# Interface mutations in a minibinder against a Rhodopirellula DUF4351 protein

The starting design was a 93-residue helical minibinder that lay with its first and fourth helices against the target, a DUF4351 domain-containing protein from an unclassified Rhodopirellula. All structures and outcomes here were computed, and none was measured in a laboratory.

Target sequence: MQRDEQARLEAAEERGEARGEAIGRVRVLQSLAGVAESTIEDLRMRSSEELAAMEVALKRQLRERN

Starting design: SREERERRRREAIAFIAKRIARVVAKDNPAYTEEEVRRFERRVDRLARELSPDELAREAERELRRFLGAKPVPNAKAYIEYFRELAEIEREKE

Folding the sequences together gives this model.
Amino acid sequence: MQRDEQARLEAAEERGEARGEAIGRVRVLQSLAGVAESTIEDLRMRSSEELAAMEVALKRQLRERN
Amino acid sequence: SREERERRRREAIAFIAKRIARVVAKDNPAYTEEEVRRFERRVDRLARELSPDELAREAERELRRFLGAKPVPNAKAYIEYFRELAEIEREKE
Repeated sequence: MQRDEQARLEAAEERGEARGEAIGRVRVLQSLAGVAESTIEDLRMRSSEELAAMEVALKRQLRERN
Repeated sequence: SREERERRRREAIAFIAKRIARVVAKDNPAYTEEEVRRFERRVDRLARELSPDELAREAERELRRFLGAKPVPNAKAYIEYFRELAEIEREKE
């Protein structure tokens, strides 16, 4: 029981760290693109899929900017 | 010209480092405006003195120092992301 709880807590921590990293990446990309930066709270309401899609779109803009 | 393209690469790499520092400082009130501007001046100086390859390495070192000075969540991730974005700019052309 305690081992199962420990594993669950560790998985939750890893998910939280991964989301924080994704939010940070999106905020960096928004700043580089010169667009309005979403707040951390707004980005926390996004799914992981939405954050990934935002990152892809913004990175495409960076690659195509002269 | 080749010189102009190299200058743009240096400016872009420096810009990435400075924007990361600004995003981090916006999210971490322990950073002062003076600390961020000092970091920006150091990166700008490096950009005037170094090739794009050298600048990417030295700006990364400076960013590690800047992020290591405070308890920054995800500091390692920001460094890895700087490397990725700087590589994108070095490979343009």

On binder helix 1, F15, I16 and R19 gathered around target L32, I20 met target V28, and V23 met target R27 and V28. Binder K26 and D27 formed salt bridges with target E37 and R27, respectively. Binder loop residue N74 and helix 4 residues A77, Y78, Y81 and L85 followed the target helix from E21 to L29, while binder E84, I88 and K92 reached the target's K59 to R65 stretch.

Each design was built from and compared with the reference, meaning the best design up to that point.

## R to H at position 19

This design's affinity was estimated to be lower than that of the reference. Binder R19 had rested against target L32, and the shorter histidine may cover that leucine less well, although the new complex could not be modelled reliably.

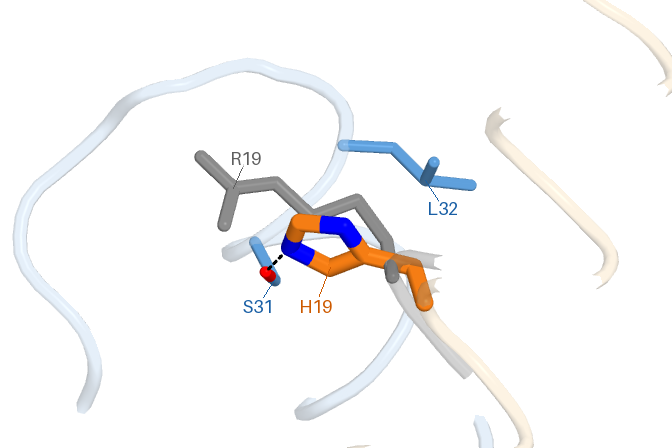
R to H at position 19 near target S31 and L32, with the old side chain gray, the new one orange and target residues blue. These views use one predicted model apiece and draw its polar contacts as dashes; the text counts only contacts that most of the models share.

## D to N at position 27 and N to P at position 74

Following these mutations, the binder was predicted to bind more weakly. Asparagine lacks the charge that binder D27 had offered target R27, and proline constrains the loop where binder N74 had met target E21. The binding geometry was uncertain, and either mutation could have been responsible.

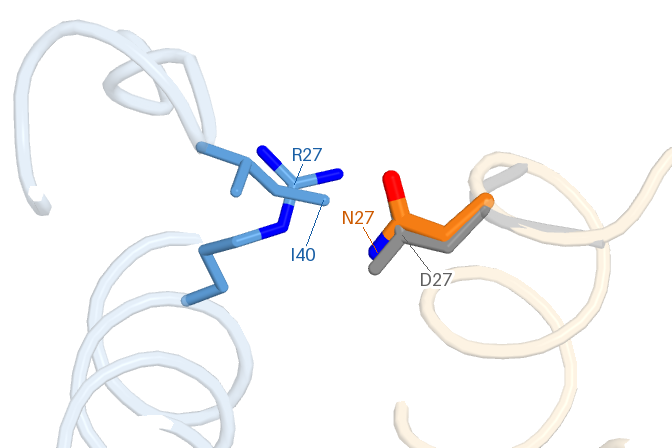
D to N at position 27, overlaid on the reference pose, with target R27 and I40.

## E to P at position 84 and L to M at position 85

This design was dropped, with far worse predicted binding. Binder E84 had paired with target K59, and binder L85 had touched target L29. No dependable placement emerged; proline removes the charge and may distort helix 4, but its effect was not separated from methionine's.

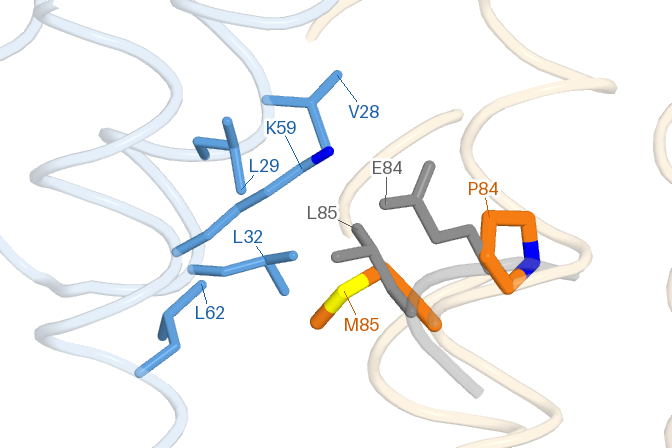
E to P at position 84 and L to M at position 85, with target V28, L29, L32, K59 and L62.

## A to Q at position 77 and E to V at position 84

In this design, the binder's modelled hold on the target was much weaker. Its position was left unresolved. Glutamine may have crowded target E21, where alanine had fitted, and valine could not keep the salt bridge to target K59.

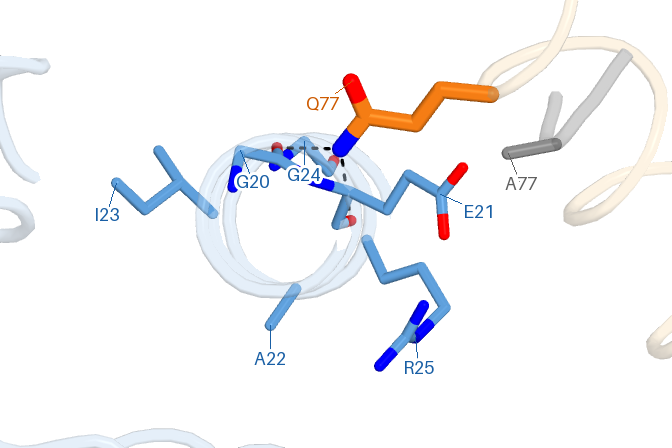
A to Q at position 77, with target residues G20 through R25.

## R to I at position 19 and D to R at position 27

Swapping in these residues gave a much weaker predicted binder. The new contacts could not be established, but a positive side chain facing target R27 plausibly turned attraction into repulsion. Isoleucine may also have fitted target L32 less well than arginine had.

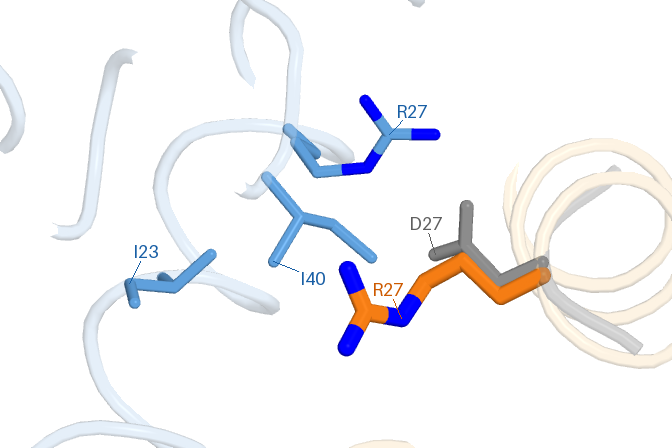
D to R at position 27, overlaid on the reference pose, with target I23, R27 and I40.

## K to R at position 92

The estimated affinity was close to that of the reference, which was retained. Binder K92 had hydrogen-bonded to the backbone of target L62 and R65 and leaned on target R63, whereas arginine only grazed L62 and R63. A new contact between binder Y81 and target K59 may have compensated.

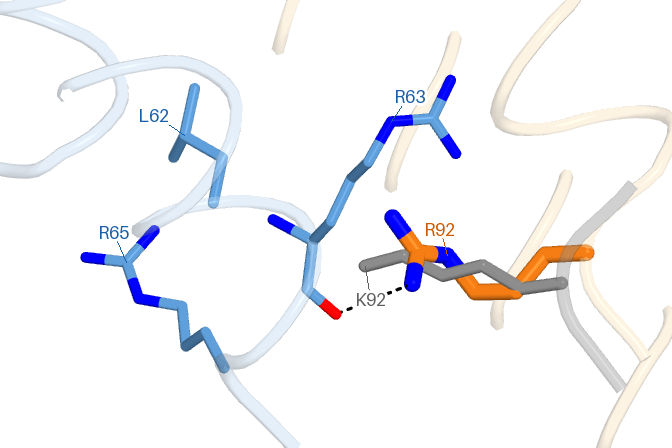
K to R at position 92, with target L62, R63 and R65.

## E to L at position 84 and L to M at position 85

After these mutations, the binder was expected to bind more weakly. Leucine could not pair with the charge of target K59, and methionine may have altered the fit against target L29. Without a trustworthy structure, both explanations remained tentative.

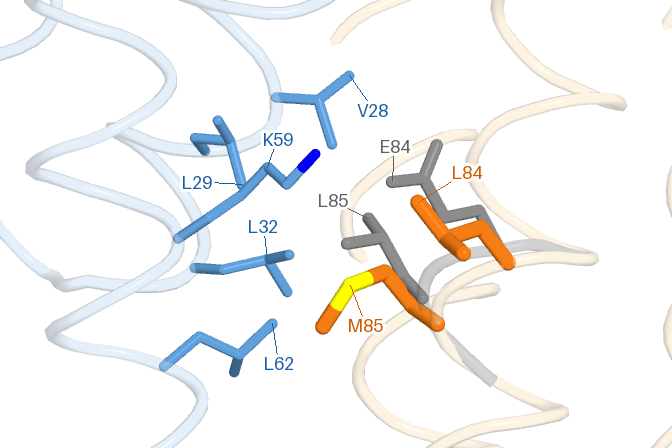
E to L at position 84 and L to M at position 85, overlaid on the reference pose, with target residues including L29 and K59.

## Y to H at position 81

This design was kept as the new reference, with far better predicted binding. Histidine lay against target R25, V28 and L29, just as tyrosine had, so the contacts did not explain the gain. The smaller ring may have settled more easily against the target helix.

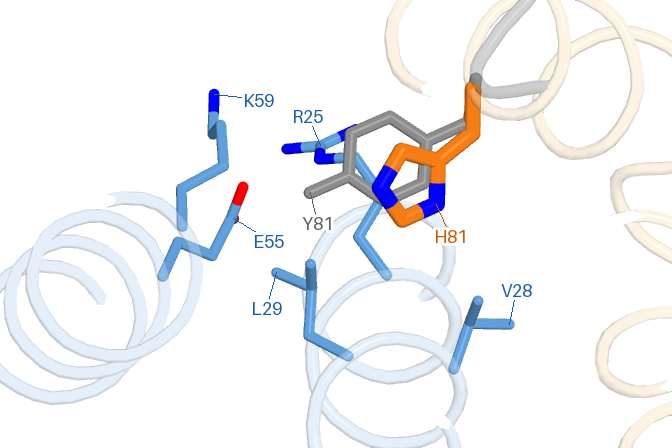
Y to H at position 81, with target R25, V28, L29, E55 and K59.

## A to G at position 30 and N to F at position 74

Here the binder's computed hold was stronger, and both mutations joined H81 in the reference. Binder N74 had touched only target E21, while phenylalanine also reached target E17 and G20. Its ring probably covered surface left open by that glycine. Binder position 30 made no lasting target contact before or after, but a contribution from its loop could not be excluded.

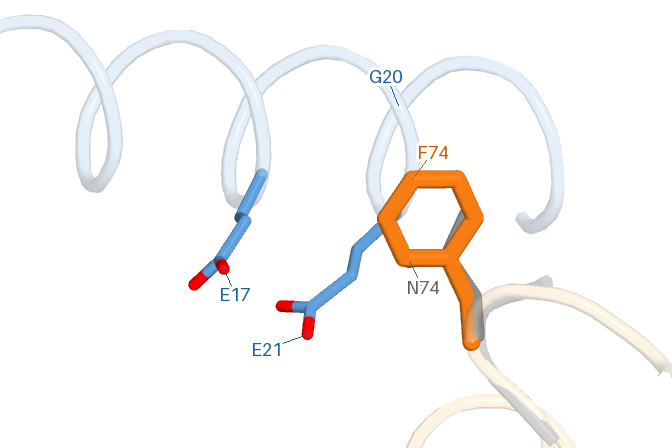
N to F at position 74, with target E17, G20 and E21.

## E to R at position 49

With arginine swapped in, the design was predicted to bind much like the reference and was not adopted. This helix 2 position had no persistent target contact with either side chain, which probably made the charge reversal tolerable.

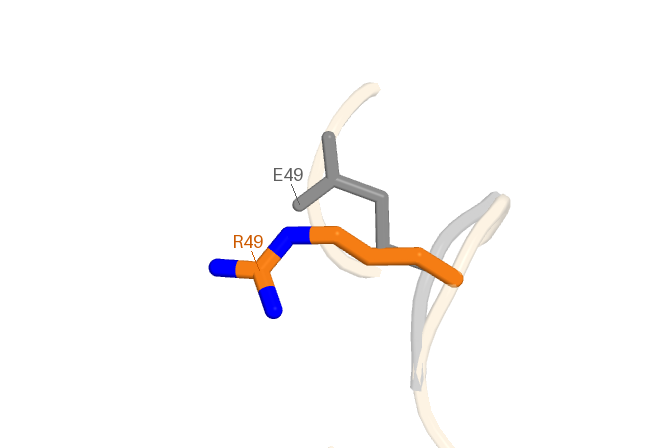
E to R at position 49, with no target residue near enough to draw.

## V to H at position 23 and H to I at position 81

Affinity was estimated to be far below that of the reference. Both positions kept their packing partners, binder H23 added a hydrogen bond to target E37, and binder R19 gained one to the backbone of target S31. However, binder D27, F74 and Y78 lost contact with target I40, E17 and G24, respectively. One or both mutations may have shifted how the helices sat.

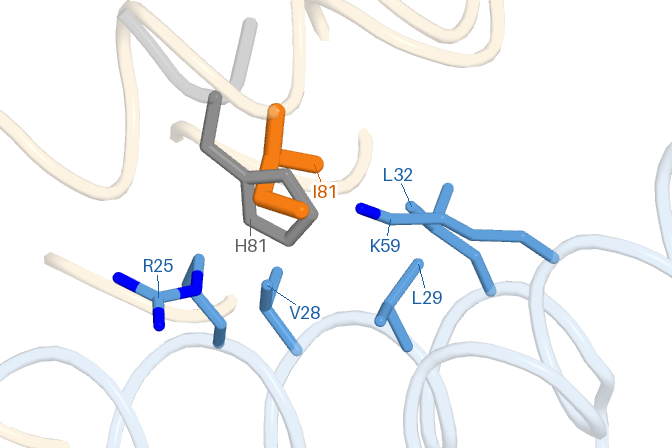
H to I at position 81, with target R25, V28, L29, L32 and K59.

## L to G at position 85

Following this mutation, predicted binding was much weaker. Glycine removed the side chain that had met target L29 and may also have loosened helix 4. The binder could no longer be placed with certainty.

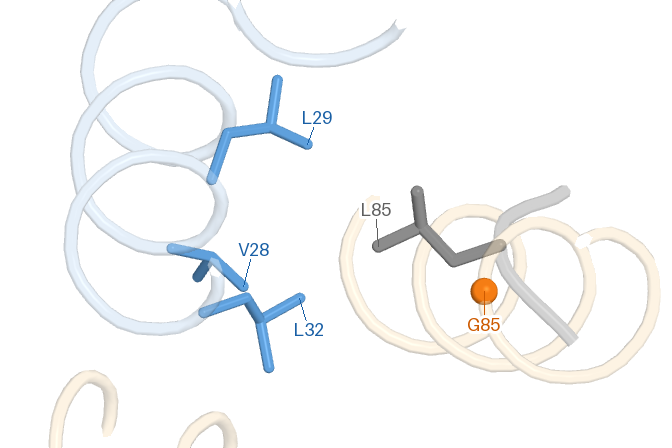
L to G at position 85, with target V28, L29 and L32.

## L to S at position 85 and K to L at position 92

This design was discarded, as its computed binding was far worse. No reliable arrangement was found. Small, polar serine probably suited target L29 poorly, and the leucine side chain could not reproduce lysine's hydrogen bonds to target L62 and R65.

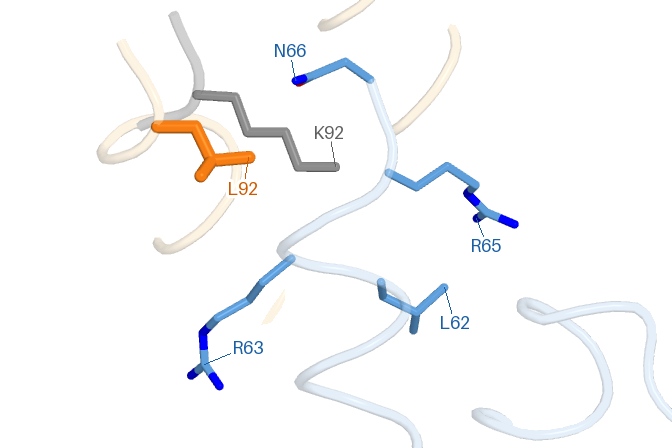
K to L at position 92, overlaid on the reference pose, with target L62, R63, R65 and N66.

## P to D at position 71

The binder's predicted hold was essentially unchanged, and the reference stood. Neither residue at this loop position engaged the target consistently, which may explain the indifference.

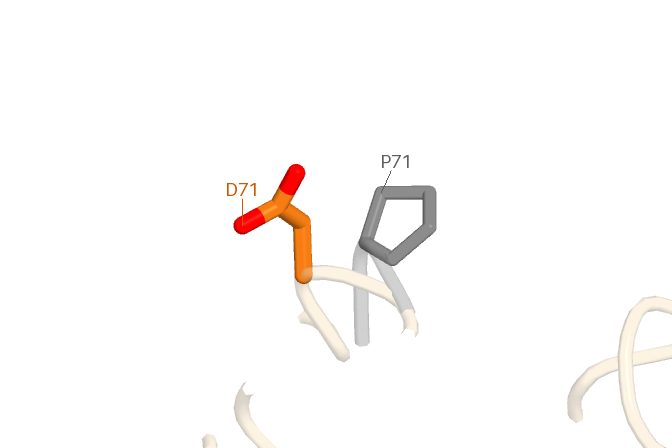
P to D at position 71, with no target residue in drawing range.

## A to K at position 77

Introducing lysine produced a far weaker binder in the prediction. Like alanine, it touched target E21, and it formed no salt bridge despite the opposite charges. The contacts left the loss unexplained, though a long side chain may fit poorly here.

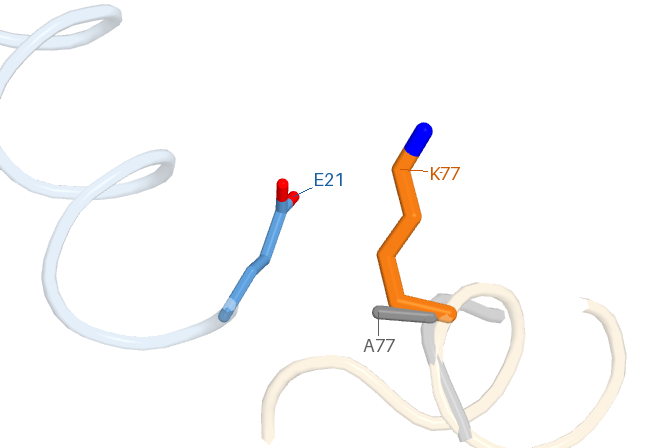
A to K at position 77, with target E21.

## E to Y at position 84

This design's estimated affinity was much lower than the reference's. Tyrosine still touched target K59, but the salt bridge was gone. Binder K92 also lost its contact with target R63 and its hydrogen bond to target R65. New packing of binder D27 against target R27, and a hydrogen bond from binder H81 to the backbone of target R25, apparently did not compensate.

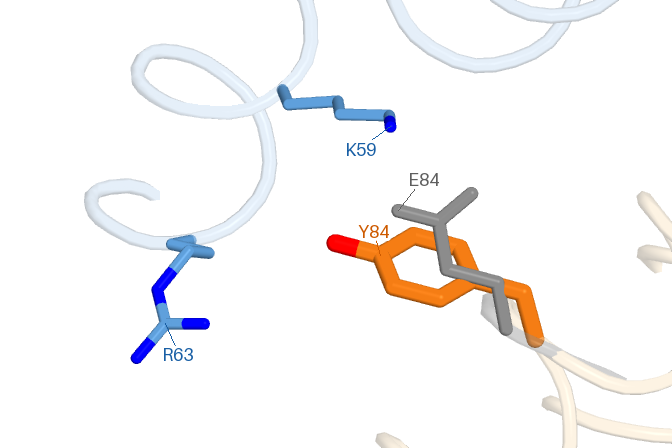
E to Y at position 84, with target K59 and R63.

## A to G at position 30, N to F at position 74 and Y to H at position 81 together

The best design overall carried these three mutations. Its interface was modelled with confidence, and its predicted binding was far better than that of the starting design.

Final design: SREERERRRREAIAFIAKRIARVVAKDNPGYTEEEVRRFERRVDRLARELSPDELAREAERELRRFLGAKPVPFAKAYIEHFRELAEIEREKE

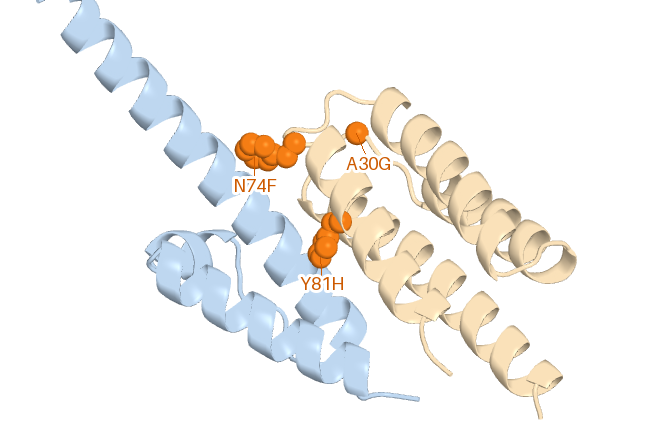
The final complex, with the target pale blue, the binder pale orange and side chains that differ from the start as orange spheres.

The predictions favored a binder that covered the target's hydrophobic V28, L29 and L32, using F15, I16, R19, I20 and V23 on helix 1 and Y78, H81 and L85 on helix 4. Single mutations supported histidine over tyrosine at binder position 81, alanine over lysine at 77, leucine over glycine at 85 and arginine over histidine at 19. An aromatic ring at binder position 74 extended the interface toward target E17 and G20, although it was tested only alongside glycine at 30.

Around this core, the predictions favored complementary charges. Every design that replaced binder E84, the partner of target K59, fared worse. So did those replacing binder D27 opposite target R27, though each carried a second mutation. Mutations at binder positions 49 and 71, away from the interface, offered nothing. The changes to avoid were giving up these salt bridges, adding bulk at binder position 77 and shrinking the hydrophobic side chain at 85.